The target is a CBS domain-containing protein from Actinomycetes, and the sequence used may be a single domain of it. The site consists mostly of loops, including a long stretch near the N-terminus, together with parts of neighbouring helices.

Target sequence: MRARDLAVPFPTITVATSVLEAARLLAGHNLPGLIVVDAAGCPVTVLPGTQVLRLVIPGYCREDPTLARMIDEPSADMFLRGAEGRTVADLLPSERPEPPVVAPEATVLEVAAVMAQKRSPLVAVAPPRRPMVGGITLDALLDRMLAA

The binder is an antibody Fv, which starts as: VH: QVQLQQSDAELVKPGASVKISCKASGYTSTSLESHWAKQKPEQGLEWIGYINLLLGTAKYNEKFKGKATLTADKSSSTAYMQLNSLTSEDSAVYFCKRDGSSHWGQGTTLTVSS VL: DIQMTQSPASLSVSVGETVTITCRASENINKELAWYQQKQGKSPQLLVYAASKLADGVPSRFSGSGSGTQYSLKINSLQSEDFGSYYCQHEHTSPTTFGGGTRLEIK

The structures and binding effects described here are model predictions, so experiments might show something different. Binder residues carry H: for the heavy chain or L: for the light chain, and residues without a prefix belong to the target. Numbering is sequential along each chain and follows no antibody scheme. Each round mutates the baseline, the best design so far, and is compared with it.

Round 1 makes H:N52L in CDR-H2, which is predicted to be strongly deleterious. H:Asn52 only grazes target Leu25, and the leucine variant has no reliable binding pose. That faint original contact does not explain so large a loss.

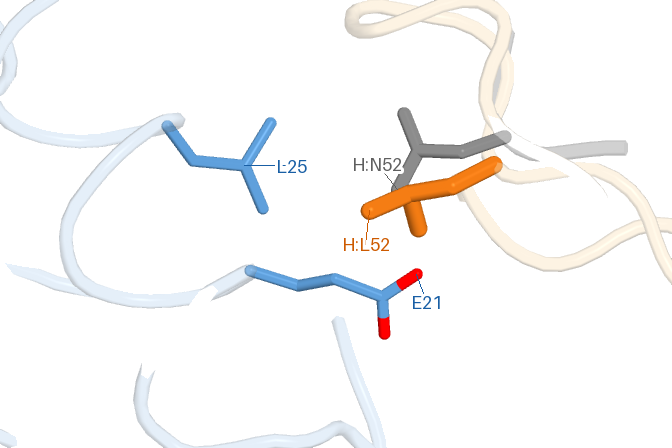
H:N52L near target Glu21 and Leu25, with the old side chain gray, the new one orange and target residues blue. Dashes in these pictures mark polar contacts in a single prediction; a bond that most other predictions lack is treated as absent in the text.

Round 2 tries H:E33H in CDR-H1, and it is expected to enhance affinity. H:Glu33 hydrogen-bonds to target Thr17 but holds its negative charge close to Glu21. Histidine lies against Ile13, Thr17 and Glu21 and hydrogen-bonds to Glu21, so the gain probably comes from replacing a repulsion with a well-fitted polar contact. Glu21 also gains a hydrogen bond from H:Asn52 and loses one from H:Thr57. This variant becomes the baseline.

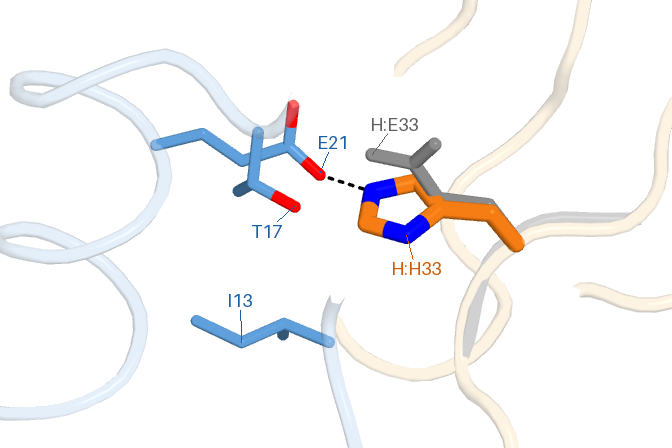
H:E33H with target Ile13, Thr17 and Glu21.

Round 3 combines H:L55P in CDR-H2 with L:E91L in CDR-L3, a pair predicted to destabilize the complex severely. In the baseline, H:Leu55 rests on Arg24 and Leu25 of a target helix, while L:Glu91 brushes Val15, Ala16 and Ala39. The variant cannot be placed with confidence. Proline may remove packing and distort the loop, but the effects of the two mutations cannot be separated.

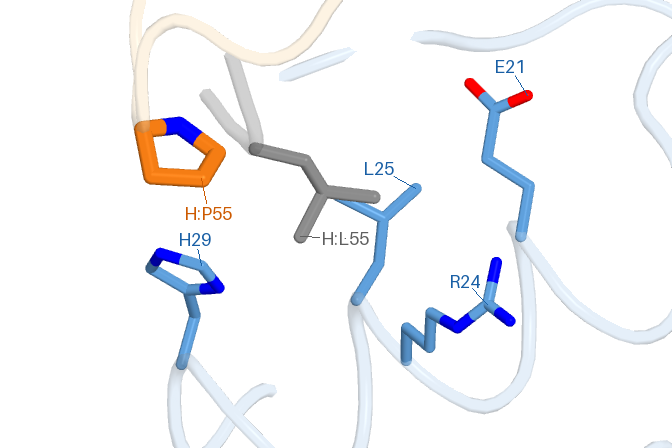
H:L55P, laid onto the earlier design's pose, with target Glu21, Arg24, Leu25 and His29.

In round 4, H:N52D is predicted to be highly damaging. H:Asn52 now sits against target Glu21 and hydrogen-bonds to it, whereas the aspartate variant yields no trustworthy pose. Aspartate lacks the amide donor and would set one negative charge beside another. Since leucine also fares badly here, the position seems to need a small, neutral, polar side chain.

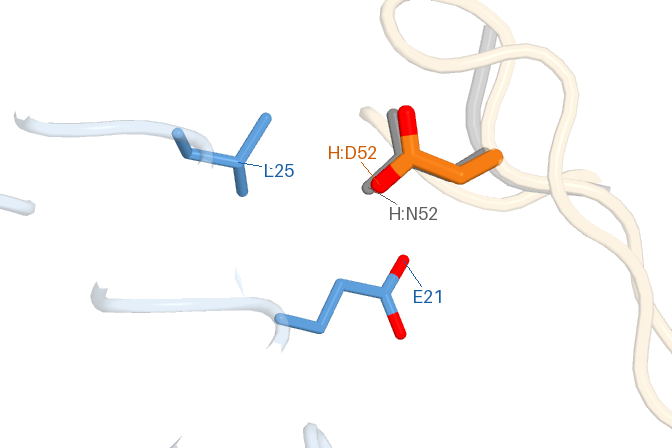
H:N52D beside target Glu21 and Leu25.

Round 5 introduces H:S31V in CDR-H1, which is expected to reduce affinity. Both side chains make only glancing contact with target Thr12. Next door, H:Leu32 gains packing against Thr12 but loses its backbone-to-backbone hydrogen bond with it, while H:Tyr50 gains packing against Glu21. The branched valine may shift the loop enough to spoil the backbone pairing.

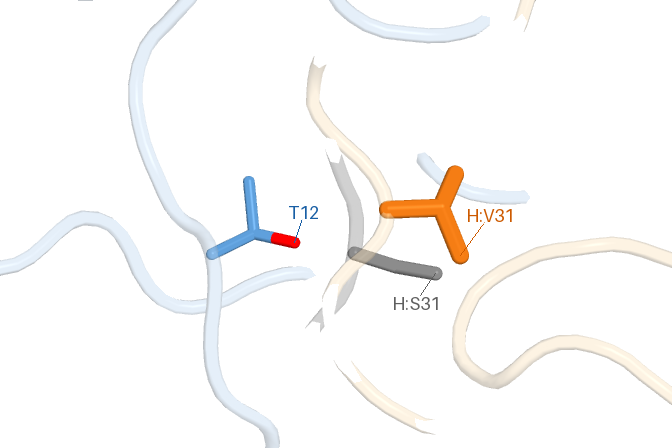
H:S31V next to target Thr12.

The round 6 mutation, H:H33Q, is predicted to be deleterious. Glutamine keeps the hydrogen bond to target Glu21 but gives up histidine's packing against Ile13, Thr17 and Glu21. This suggests that the flat ring contributes through its shape as well as its hydrogen bonding.

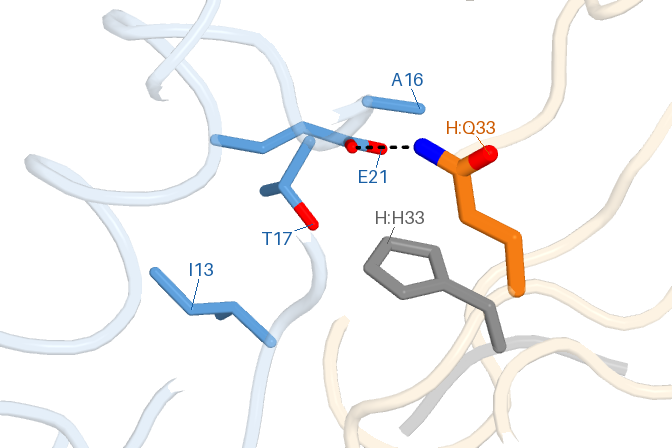
H:H33Q among target Ile13, Ala16, Thr17 and Glu21.

Round 7 pairs H:H33I with H:G100L in CDR-H3, and affinity is expected to fall sharply. The baseline has H:His33 bonded to target Glu21 and the backbone of H:Gly100 bonded to that of Gly41. No dependable pose emerges for the variant. Isoleucine has no side-chain donor, and leucine may crowd a close backbone approach, so either or both could be responsible.

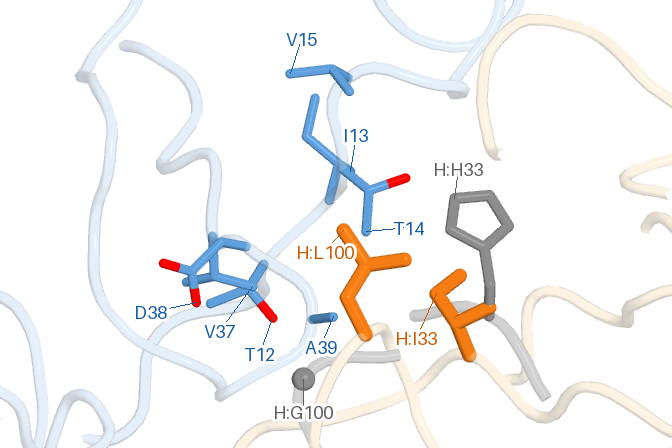
H:G100L and H:H33I, laid onto the earlier design's pose, with target Thr12 to Val15 and Val37 to Ala39.

In round 8, L:T93R in CDR-L3 is predicted to be neutral. Threonine lightly touches target Ala16 and Thr87, and the longer arginine packs against Thr87 without forming a salt bridge. The added contact brings no clear advantage, so the baseline keeps threonine.

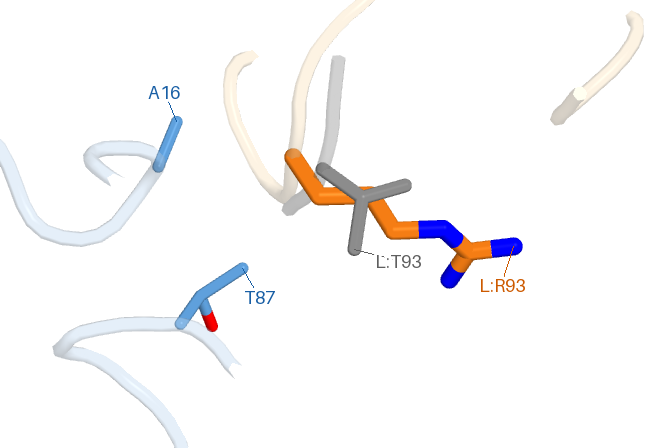
L:T93R with target Ala16 and Thr87.

Round 9 makes the adjacent mutation L:S94T, predicted to be strongly damaging. L:Ser94 has only marginal contact with target Ala16, and with threonine the pose becomes uncertain. The contacts do not explain why one added methyl group costs so much.

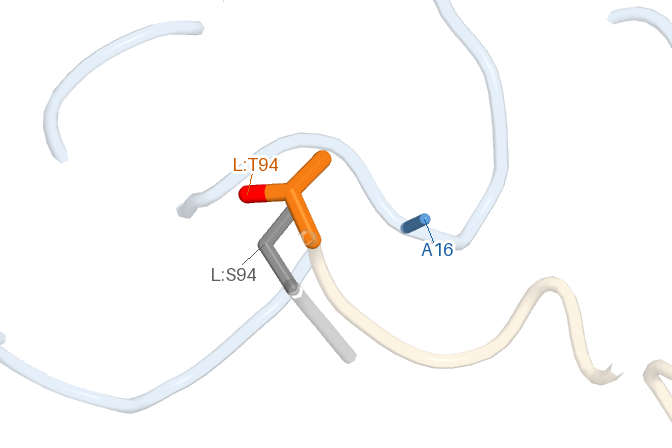
L:S94T near target Ala16.

Round 10 tests H:D99E in CDR-H3, which is predicted to destabilize the complex greatly. Aspartate packs against target Thr14, and glutamate keeps that contact while adding a hydrogen bond. CDR-H1, however, rearranges its contacts. H:Thr30 loses its packing on Pro9 and its backbone pairing with Thr12, and H:Leu32 leaves Pro11. Instead, H:Ser29 and H:Ser31 hydrogen-bond to Thr12, and H:Ser31 meets Pro11. The longer side chain seems to gain one local bond at the expense of a better fit elsewhere.

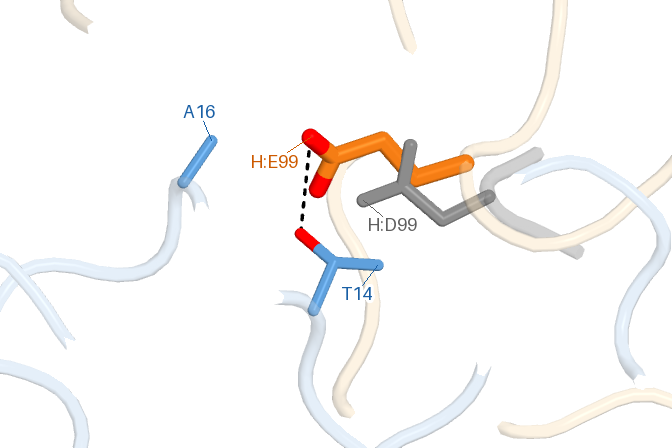
H:D99E with target Thr14 and Ala16.

Round 11 joins H:H33G to L:E91L, and the pair is predicted to be severely deleterious. Glycine removes the ring that contacts target Ile13, Thr17 and Glu21, while leucine replaces a glutamate that skims Val15, Ala16 and Ala39. The variant has no convincing pose. Losing histidine is a plausible cause, but L:E91L has not been tested alone and may contribute.

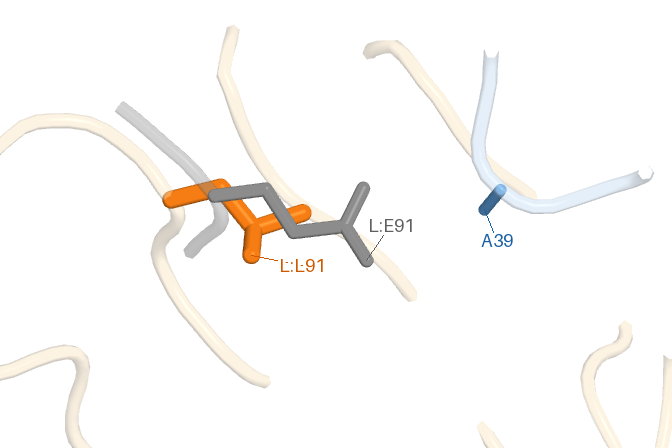
L:E91L, laid onto the earlier design's pose, near target Ala39.

Round 12 brings L:N30R in CDR-L1 and L:H92L in CDR-L3, together predicted to be advantageous. L:Asn30 has no consistent target contact, but arginine reaches far enough to form a salt bridge with Asp90 and a hydrogen bond to the backbone of Ala89. L:Leu92, like the histidine before it, only grazes Val15, Ala16, Thr87 and Ala89. The new contacts offer a possible explanation, although neither mutation is isolated. Both enter the baseline.

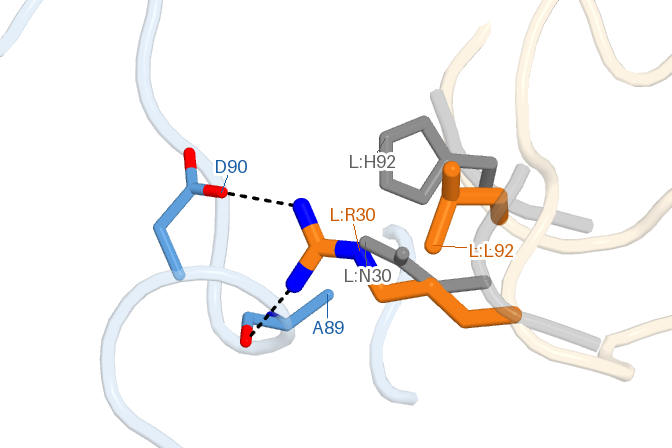
L:H92L and L:N30R with target Ala89 and Asp90.

In round 13, H:T28I in CDR-H1 is predicted to be beneficial. Neither threonine nor isoleucine maintains contact with the target, so the interface contacts leave the gain unexplained. The mutation is carried forward.

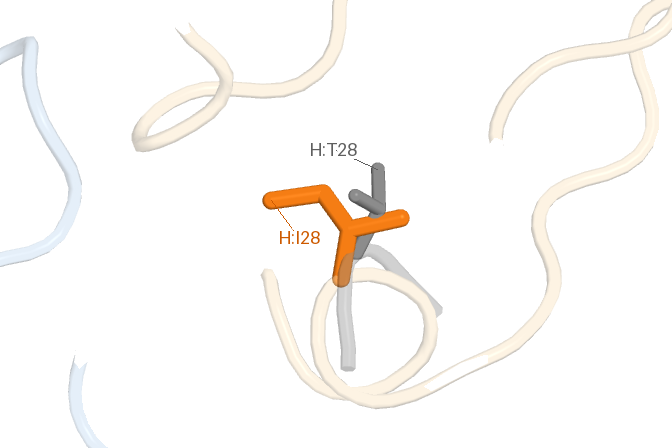
H:T28I, with no target residue close enough to be drawn.

Round 14 places H:S101E in CDR-H3 and is expected to reduce affinity. Serine and glutamate alike scarcely touch target Ala39. Elsewhere, packing is lost between H:Tyr27 and Pro131 and between H:Leu55 and Glu21, and L:Arg30 exchanges its Asp90 salt bridge for a hydrogen bond to the backbone of target Leu92. These scattered changes suggest that the Fv settles into a less favorable position.

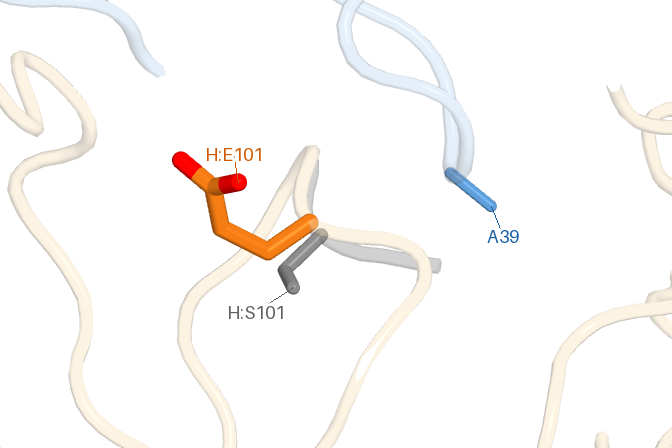
H:S101E beside target Ala39.

Round 15 tries H:D99Y, which is predicted to be damaging. Tyrosine retains the packing against target Thr14, extends it to Val37, Asp38 and Ala39, and hydrogen-bonds to the Ala39 backbone. These added contacts do not account for the loss. Taken with the glutamate result, it hints that the position prefers a short side chain.

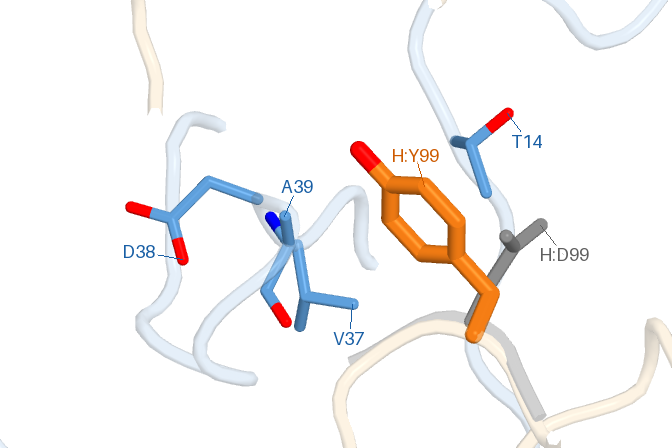
H:D99Y with target Thr14, Val37, Asp38 and Ala39.

In round 16, H:T30Q in CDR-H1 is predicted to stabilize the complex. Glutamine preserves threonine's packing against target Pro9 and Phe10, its hydrogen bond to the Phe10 backbone and its backbone pairing with Thr12. It also hydrogen-bonds to the backbone of Met132. The longer amide probably helps by reaching a second target loop without releasing the first, and it joins the baseline.

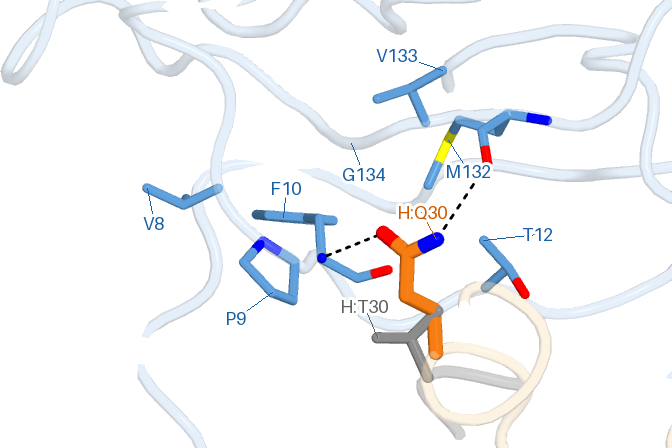
H:T30Q with target Val8, Pro9, Phe10, Thr12, Met132, Val133 and Gly134.

The best design overall carries H:T28I, H:T30Q, H:E33H, L:N30R and L:H92L. It is predicted to be far better than the start, and its interface is modelled with confidence.

Final sequence: VH: QVQLQQSDAELVKPGASVKISCKASGYISQSLHSHWAKQKPEQGLEWIGYINLLLGTAKYNEKFKGKATLTADKSSSTAYMQLNSLTSEDSAVYFCKRDGSSHWGQGTTLTVSS VL: DIQMTQSPASLSVSVGETVTITCRASENIRKELAWYQQKQGKSPQLLVYAASKLADGVPSRFSGSGSGTQYSLKINSLQSEDFGSYYCQHELTSPTTFGGGTRLEIK

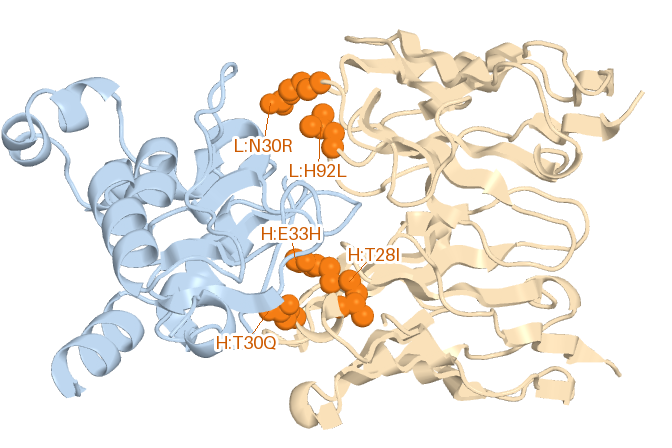
The whole final complex, with the target pale blue, the binder pale orange and side chains that differ from the start as orange spheres.

Against this target, the predictions favor uncharged hydrogen-bond donors around Glu21, supplied by H:His33, H:Tyr50 and H:Asn52, with the histidine ring also packing against Ile13 and Thr17. Nearby, the hydrophobic H:Leu32, H:Leu54 and H:Leu55 cover Leu25. Backbone hydrogen bonds tie H:Gln30 and H:Leu32 to Thr12, and H:Gly100 to Gly41. A long amide is preferred at H:30, where it reaches Met132, and the short aspartate at H:99, against Thr14. Isoleucine is favored at H:28 for reasons the contacts do not show.

In the favored model, the light chain matches charges around the site, pairing L:Arg30 with Asp90, L:Glu32 with Arg96 and L:Asp56 with Arg130, while L:Leu46 and L:Tyr49 cover Ala39 and Ala40. Several of these positions are never mutated, so their importance is inferred from the structure alone.

The predictions disfavor acidic side chains facing Glu21, leucine at H:52, and the larger replacements tried at H:Ser31, H:Asp99, H:Ser101 and L:Ser94. They also disfavor the combinations containing H:L55P, H:G100L or L:E91L, without singling out any one mutation. An added contact appears most useful when it leaves the existing ones intact, especially the backbone pairing with Thr12.